# Sequence changes in a minibinder against a Bacillales DinB-like protein

The target surface covered by the binder is largely helical. Two stretches of helix supply most of it, one at the start of the chain and one near its end, and strand and loop residues lie at the edges. The target is a DinB-like domain-containing protein from Bacillales, and the sequence shown may be one domain of it. The binder is a 67-residue minibinder. All structures and all outcomes described here were computed by a model that scores predicted interfaces; nothing was measured, and whether any design really binds is unknown.

Target sequence: MKESAIFDLYDVYREYTIELMSSIPEEQSSVIPEGFSNSLHWNFGHILVSQEQSMFNLGLDQSGELPVATLEAFKRGTSPSDWSGTPLTLSEIQVQLQKQKVRIKSTFSGRLGDPAANVFDLGQQRQLKTLGDLFVGSLWHEGLHQGIVDSIIRSLKL

Starting binder sequence: SSRRSLADYSDEEKGYAFGFAEHHAILNGRPLEELLDENGRVDLAAVDRVLEDNPEEYRAMLRIFAQ

On the target, Leu9, Val12, Tyr13 and Tyr16 line the early helix, and Val136 to Ser155 contribute the later one. Trp140 offers a broad aromatic face, while Gly143 and Gly147 leave the helix surface low and open. Phe120 and Leu122 add a greasy strand edge, Phe36 sits in a loop, and Asp150, Arg154 and Arg76 bring charge. The starting binder had no reliable predicted complex with this surface, so its contacts could not be described. In each paragraph below, the parent is the best-ranked design up to that point.

1. The first variant carried the changes G15N, in the binder's first helix, and I64K, in its third. Its predicted affinity was lower than that of the starting design, which remained the parent. Neither design gave a dependable complex, so contacts at the binder's Asn15 and Lys64 could not be compared with those of Gly15 and Ile64, and the result stays unexplained.

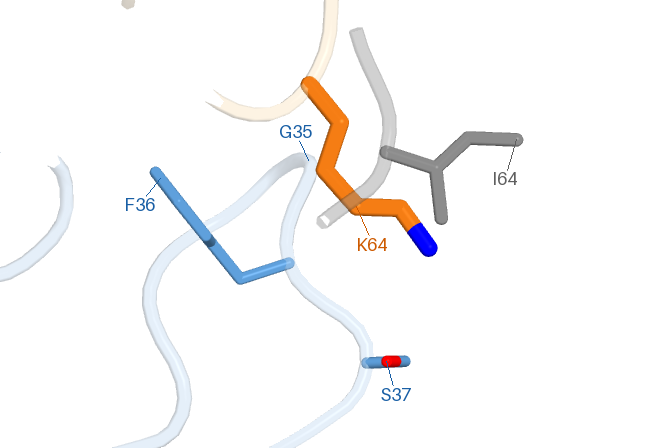
Close-up of I64K, with the old binder laid onto the new pose: the old side chain is gray, the new one orange, and the target's Gly35, Phe36 and Ser37 blue. In every panel, a dashed line is a polar contact in that particular model; the description keeps to bonds found in a majority of the models.

2. The next variant combined D11P, I26L and L27F, all in the binder's first helix. Predicted binding was stronger, and this variant became the parent. A confident complex now appeared. The binder's Pro11 lay against the target's Phe36, and its backbone hydrogen-bonded to Ser151. Leu26 nestled against the target's Val12 and Tyr13, and Phe27 met Met1, Leu9 and Val136. The new nonpolar side chains probably suited this greasy surface, but the changes came together and cannot be ranked.

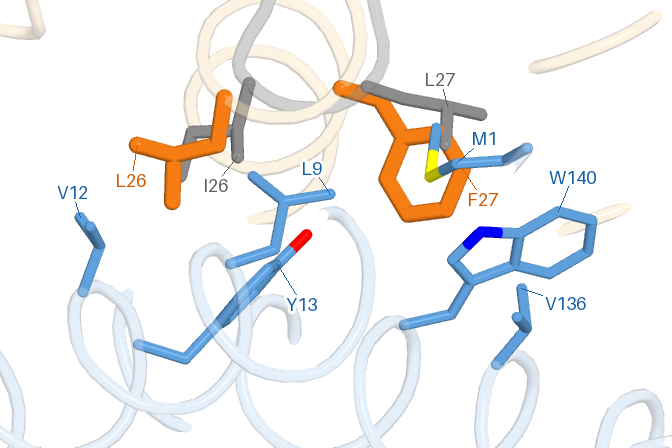
Close-up of I26L and L27F beside the target's Met1, Leu9, Val12, Tyr13, Val136 and Trp140.

3. Here the changes were P11Q in helix 1, I64V in helix 3 and A66H in the loop near the end of the binder. The combination was predicted to be deleterious, and the parent was kept. In the parent, the binder's Pro11 touched the target's Phe36 and its backbone bonded to Ser151; Ile64 rested on Leu122, and Ala66 only just reached Leu144. The variant's complex was too uncertain to show what replaced these contacts. Exchanging rigid proline for flexible glutamine may have contributed.

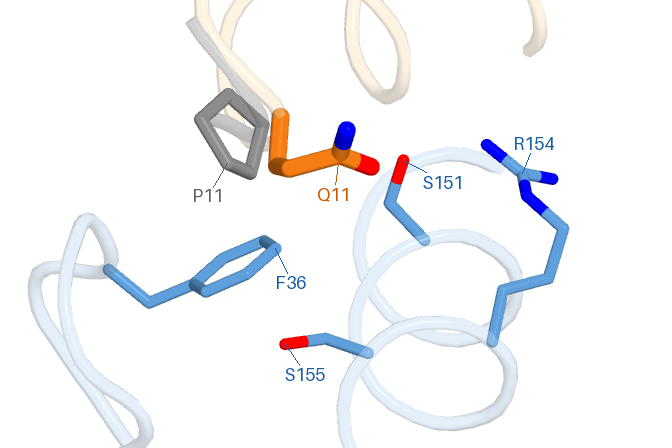
Close-up of P11Q with the target's Phe36, Ser151, Arg154 and Ser155.

4. This variant joined L26Q and F27L in the binder's first helix with I64F in its third. It ranked much lower than the parent, which stood. The parent's Leu26 had covered the target's Val12 and Tyr13, its Phe27 had touched Met1, Leu9 and Val136, and its Ile64 had met Leu122. No trustworthy pose was predicted for the replacements. Polar Gln26 was probably a poor match for the nonpolar part of this surface, though its share of the loss cannot be separated.

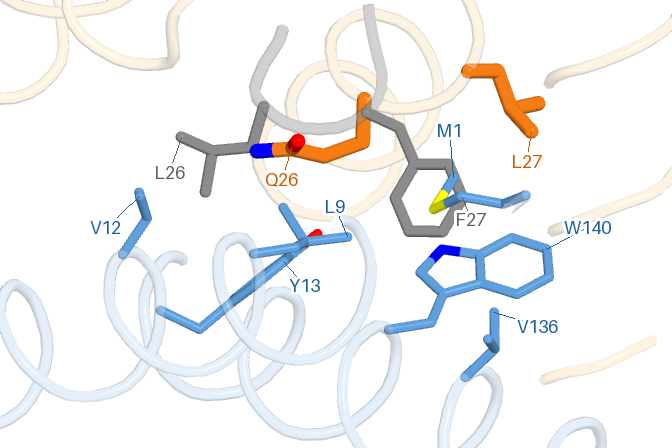
Close-up of L26Q and F27L with the target's Met1, Leu9, Val12, Tyr13, Val136 and Trp140.

5. A single change, G19N, was made in the binder's first helix. Predicted affinity was much lower, and the parent was retained. The binder's Gly19 had sat close to the target's Gly143, Leu144 and Gly147, with only light contact. The variant's complex was not predicted with confidence. Since the change stood alone, the loss belongs to it; a likely reason is that asparagine was too bulky for a place where the two helices ran close.

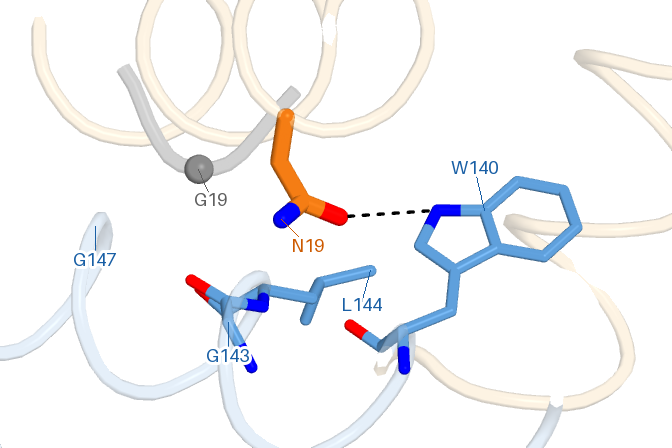
Close-up of G19N with the target's Trp140, Gly143, Leu144 and Gly147.

6. The changes G15T and E22G, both in helix 1, were combined with V42Y in a binder loop. The variant was predicted to be strongly deleterious, and the parent did not change. The binder's Gly15 had skimmed the target's Leu144, Gly147, Ile148 and Ser151; Glu22 had made light contact around Tyr16, Gly143, Gln146 and Gly147; and the backbone of Val42 had hydrogen-bonded to Arg154. None of this could be followed into the variant, whose pose was unreliable. Added bulk at Gly15 is one possible cause, but the changes were not separated.

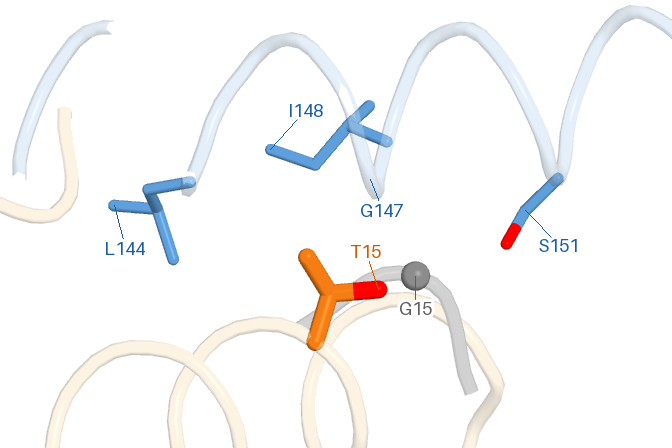
Close-up of G15T with the target's Leu144, Gly147, Ile148 and Ser151.

7. E22N and L26M, both in the binder's first helix, were tried together. Predicted binding was weaker than for the parent, which was kept. The binder's Glu22 had lightly touched the target's Tyr16, Gly143, Gln146 and Gly147, while Leu26 had lain against Val12 and Tyr13. The variant gave no firm complex. Methionine is nonpolar like leucine, so the known contacts do not explain the loss or assign it to either change.

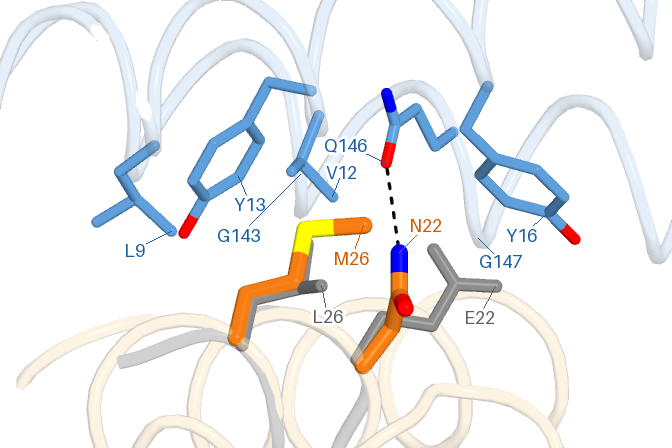
Close-up of L26M and E22N with the target's Leu9, Val12, Tyr13, Tyr16, Gly143, Gln146 and Gly147.

8. This variant carried E22D in helix 1, F65Y in helix 3 and Q67N at the binder's last residue. It ranked far below the parent, which stayed in place. The parent's Phe65 had covered the target's Gly137, Trp140 and His141, and its Gln67 had both hydrogen-bonded to and rested on Arg76; Glu22 had made only slight contact. The new pose was not dependable. The hydroxyl added by F65Y may have suited the largely nonpolar contact of Phe65 poorly, but the three changes remain entangled.

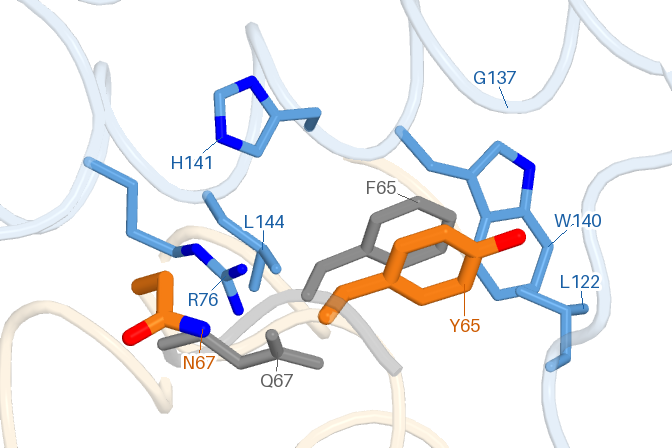
Close-up of F65Y and Q67N with the target's Arg76, Leu122, Gly137, Trp140, His141 and Leu144.

9. P11L was made alone in the binder's first helix. Its predicted affinity was much lower, leaving the parent as before. The binder's Pro11 had lain on the target's Phe36 while its backbone hydrogen-bonded to Ser151; with Leu11, no reliable complex emerged. Leucine is also nonpolar, so greasiness alone was evidently not enough here. The rigidity of proline may be what mattered, which would also fit the lower rank of the variant containing P11Q.

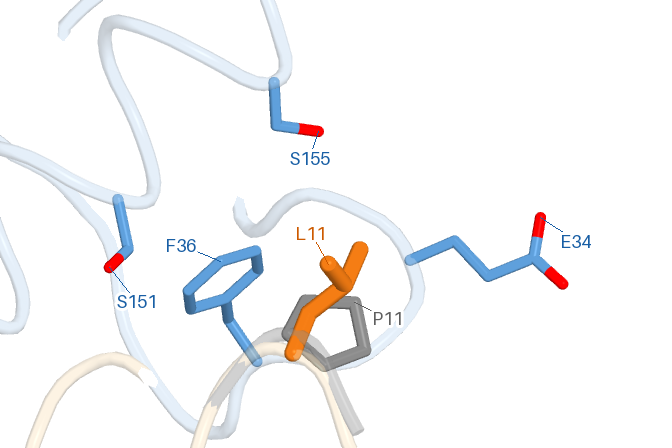
Close-up of P11L with the target's Glu34, Phe36, Ser151 and Ser155.

10. H23S was a single change in the binder's first helix. Predicted binding was much stronger, and the variant became the parent. The old His23 had hydrogen-bonded to the target's Tyr13 and Trp140 and lain against Trp140. Ser23 gave up the hydrogen bond to Trp140 but kept the other contacts. Meanwhile, the binder's Phe27 gained contact with the target's Leu139 and Trp140. The smaller serine probably left more room for Phe27 over this nonpolar surface.

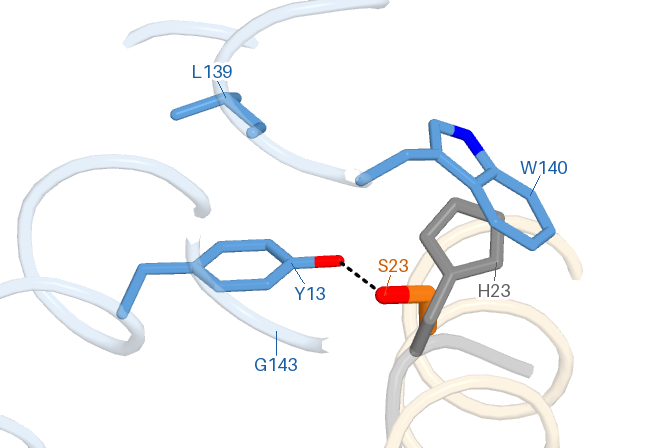
Close-up of H23S with the target's Tyr13, Leu139, Trp140 and Gly143.

11. The pair E22R, in helix 1, and R41E, in a binder loop, followed. The variant's predicted affinity was higher, and it became the new parent. Arg22 kept the contact of the binder's Glu22 with the target's Tyr16. At position 41, the old arginine had only brushed the target's Arg154, whereas Glu41 formed a salt bridge with it. The binder's Glu12 also came to rest on Ser37, and the backbone of Gly40 hydrogen-bonded to Arg154. Opposite charges at Glu41 and Arg154 offer a likely reason, although the pair was not tested apart.

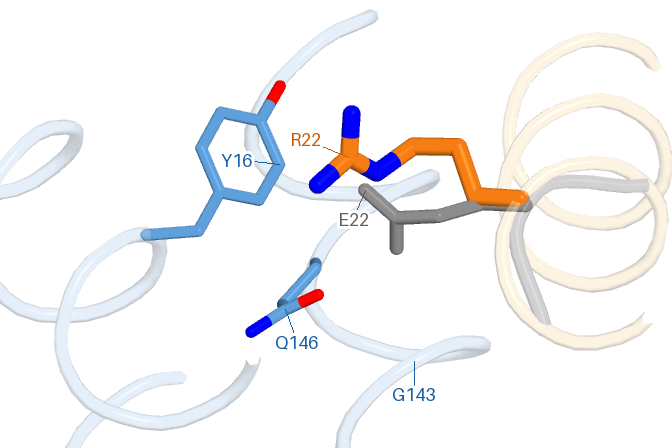
Close-up of E22R with the target's Tyr16, Gly143 and Gln146.

12. F18Y was introduced alone in the binder's first helix. It was predicted to be deleterious, and the parent was kept. Both Phe18 and Tyr18 lay against the target's Asp150. Elsewhere, the binder's Glu56 gained a salt bridge with Arg126 and Arg63 reached Leu122, but Tyr16 lost Leu144, and Gly40 and Val42 lost their contacts with Arg154. These mixed shifts do not clearly explain the lower rank.

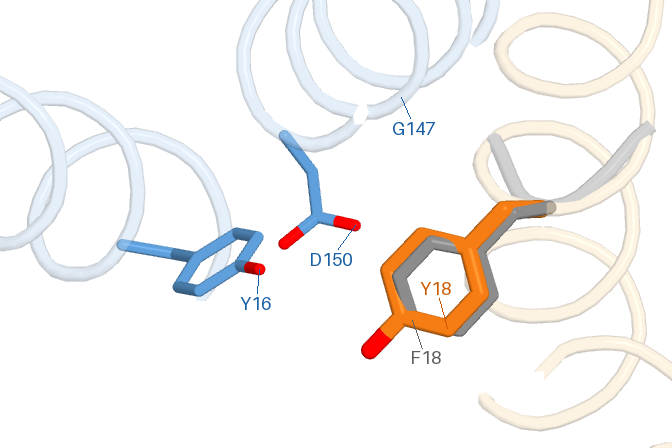
Close-up of F18Y with the target's Tyr16, Gly147 and Asp150.

13. The loop change A66G was tested on its own near the end of the binder. It was predicted to be nearly neutral, so the parent stood. Ala66 had made no lasting contact with the target. The backbone of Gly66 hydrogen-bonded to the target's Arg76, while the binder's Met61 lost its contact with Leu144. The gain and the loss may have roughly cancelled.

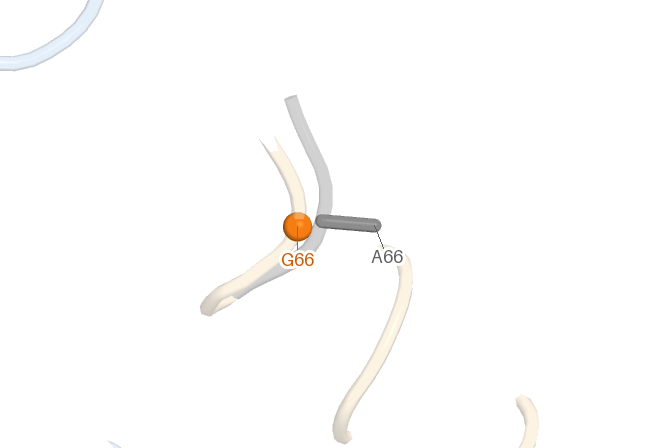
Close-up of A66G, where no target residue is close enough to be drawn.

14. Three changes were combined: S23Y in helix 1, F65Y in helix 3 and Q67G at the end of the binder. Predicted binding was much weaker, and the parent remained. Tyr23 touched the target's Tyr13, Leu139 and Trp140 and hydrogen-bonded to Trp140, but the serine's hydrogen bond to Tyr13 was gone. Tyr65 met Gly137 and His141, as Phe65 had, and position 67 made only light contact before and after. The binder's Phe27 lost Trp140, and its Val42 lost Arg154. Contacts were both gained and lost, and they do not account for so large a drop.

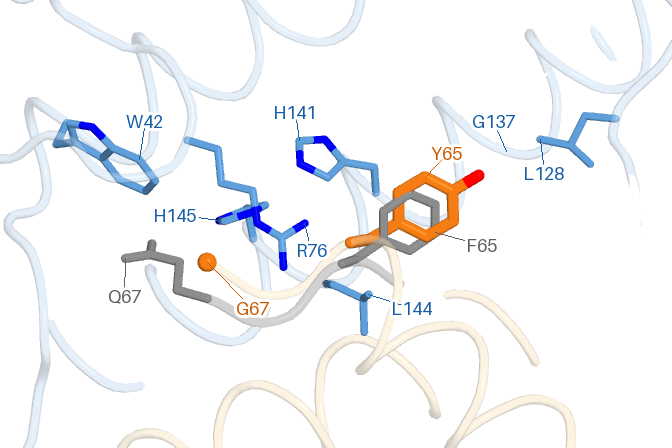
Close-up of F65Y and Q67G with the target's Trp42, Arg76, Leu128, Gly137, His141, Leu144 and His145.

15. F27D was a lone change in the binder's first helix. The variant ranked lower, and the parent was retained. Phe27 had spread over the target's Met1, Leu9, Tyr13, Val136, Leu139 and Trp140. Asp27 hydrogen-bonded to Tyr13 and Trp140 and still touched Trp140, but it lost the contacts with Met1, Leu9, Val136 and Leu139. A small, charged side chain was probably a poor substitute for an aromatic ring among these nonpolar residues.

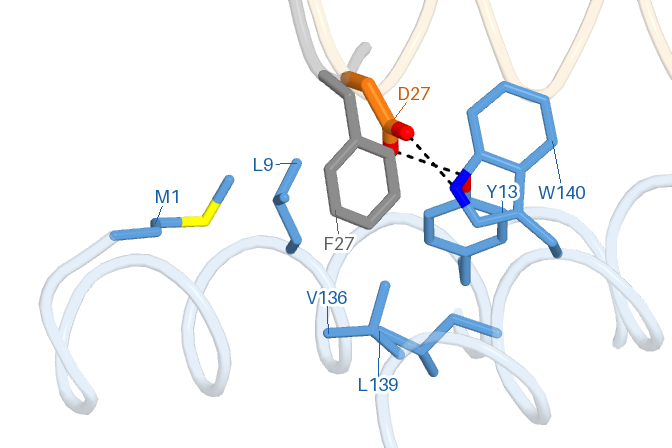
Close-up of F27D with the target's Met1, Leu9, Tyr13, Val136, Leu139 and Trp140.

16. In a binder loop, V42I was the only change. Predicted affinity was essentially unchanged, and the parent was kept. Val42 and Ile42 both lay against the target's Arg154. The two side chains are similar in size and equally nonpolar, which probably explains the small effect.

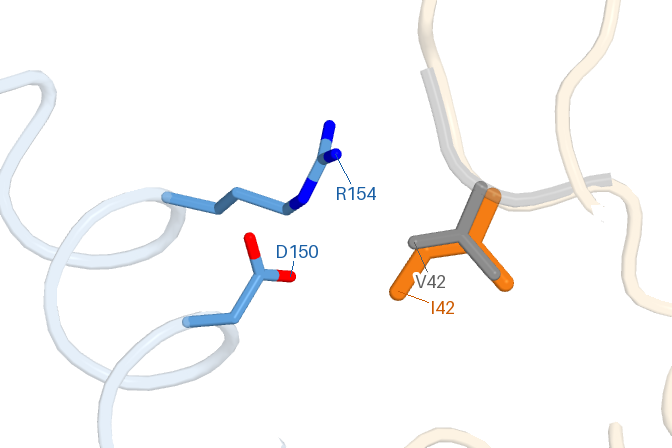
Close-up of V42I with the target's Asp150 and Arg154.

17. S2E altered the loop at the start of the binder. The change was predicted to be neutral, and the parent stood. Neither Ser2 nor Glu2 made a lasting contact with the target, so the added charge probably had little to act on.

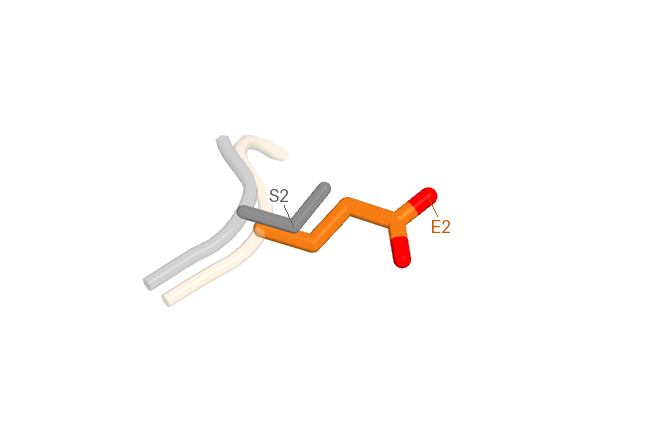
Close-up of S2E, where no target residue is close enough to be drawn.

18. G19I, F20H and S23T were made together in the binder's first helix. The variant's predicted affinity was much lower, and the parent was unchanged. The parent's Gly19 had passed close to the target's Gly143, Leu144 and Gly147, Phe20 had lain on Trp140, and Ser23 had hydrogen-bonded to Tyr13 while touching Trp140. No reliable pose showed what replaced them. Bulk at position 19 is a plausible cause, in keeping with G19N, but the other changes may have contributed.

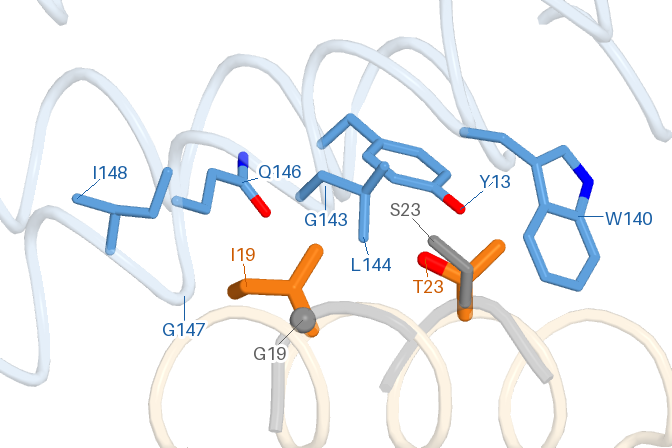
Close-up of S23T and G19I, with the variant laid onto the earlier design's pose and the target's Tyr13, Trp140, Gly143, Leu144, Gln146, Gly147 and Ile148 drawn.

19. R22E, in helix 1, was paired with R63P, in helix 3. The pair was predicted to be deleterious, so the parent was kept. Glu22 still lay against the target's Tyr16 and hydrogen-bonded to it, but now placed a negative charge near Asp150. Pro63 rested on Leu122, which Arg63 had only grazed. The binder's Pro11 lost its backbone hydrogen bond to Ser151, and Met61 lost Leu144. Repulsion between Glu22 and Asp150 may have contributed, though the proline cannot be excluded.

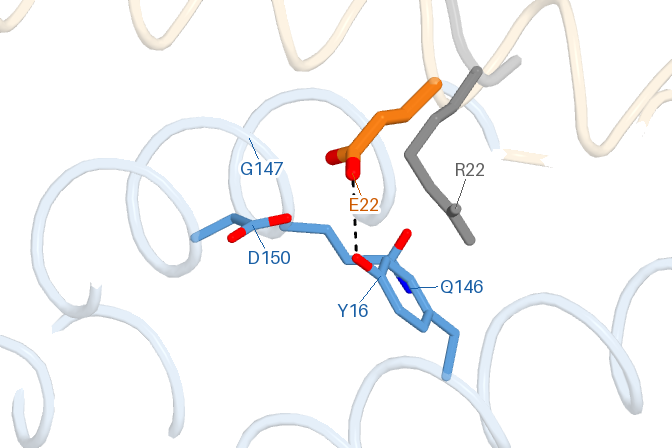
Close-up of R22E with the target's Tyr16, Gln146, Gly147 and Asp150.

The best-ranked design overall was the variant of paragraph 11. It combined D11P, E22R, H23S, I26L, L27F and R41E, and its predicted affinity was much higher than that of the starting design.

Final binder sequence: SSRRSLADYSPEEKGYAFGFARSHALFNGRPLEELLDENGEVDLAAVDRVLEDNPEEYRAMLRIFAQ

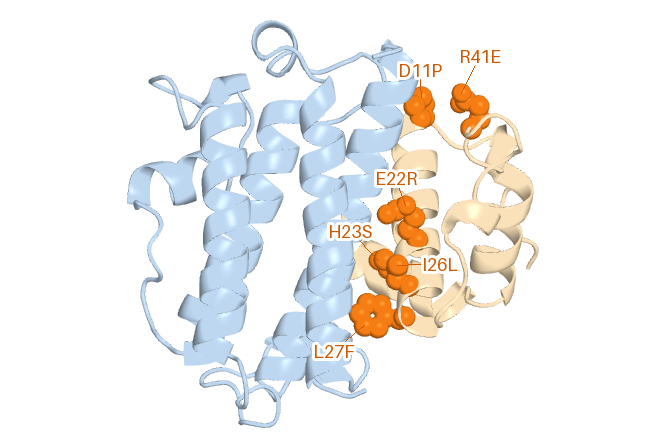
The whole final complex, with the target pale blue, the binder pale orange, and the side chains that differ from the start shown as orange spheres.

Taken together, the predictions favor a binder whose first helix carries most of the interface. Position 27 favors a large aromatic side chain: Phe27 covers the target's Met1, Leu9, Val136, Leu139 and Trp140, and aspartate alone there ranked lower. Position 26 appears to favor leucine against Val12 and Tyr13, although its alternatives were tried only in combinations. Position 23 favors small, polar serine, which keeps a hydrogen bond to Tyr13; histidine ranked much lower in the direct comparison, and the variants with tyrosine or threonine also carried other changes.

Where the binder runs close to the target's Gly143 and Gly147, position 19 favors glycine, and bulk is best avoided. Gly15 may follow the same rule, with less certainty. Position 11 favors proline beside Phe36, since leucine alone was much worse. Position 18 favors phenylalanine over tyrosine, for reasons the contacts leave open.

In helix 3, Ile64 against Phe120 and Leu122 and Phe65 against Gly137 and His141 are the residues to keep, though their replacements were never tested alone. For charge, the predictions favor a negative residue at position 41 to meet Arg154, and they hint that position 22, near Asp150, is better positive than negative; neither effect was isolated. Positions 2, 42 and 66 tolerated the single changes S2E, V42I and A66G, so they offer freedom but little predicted gain.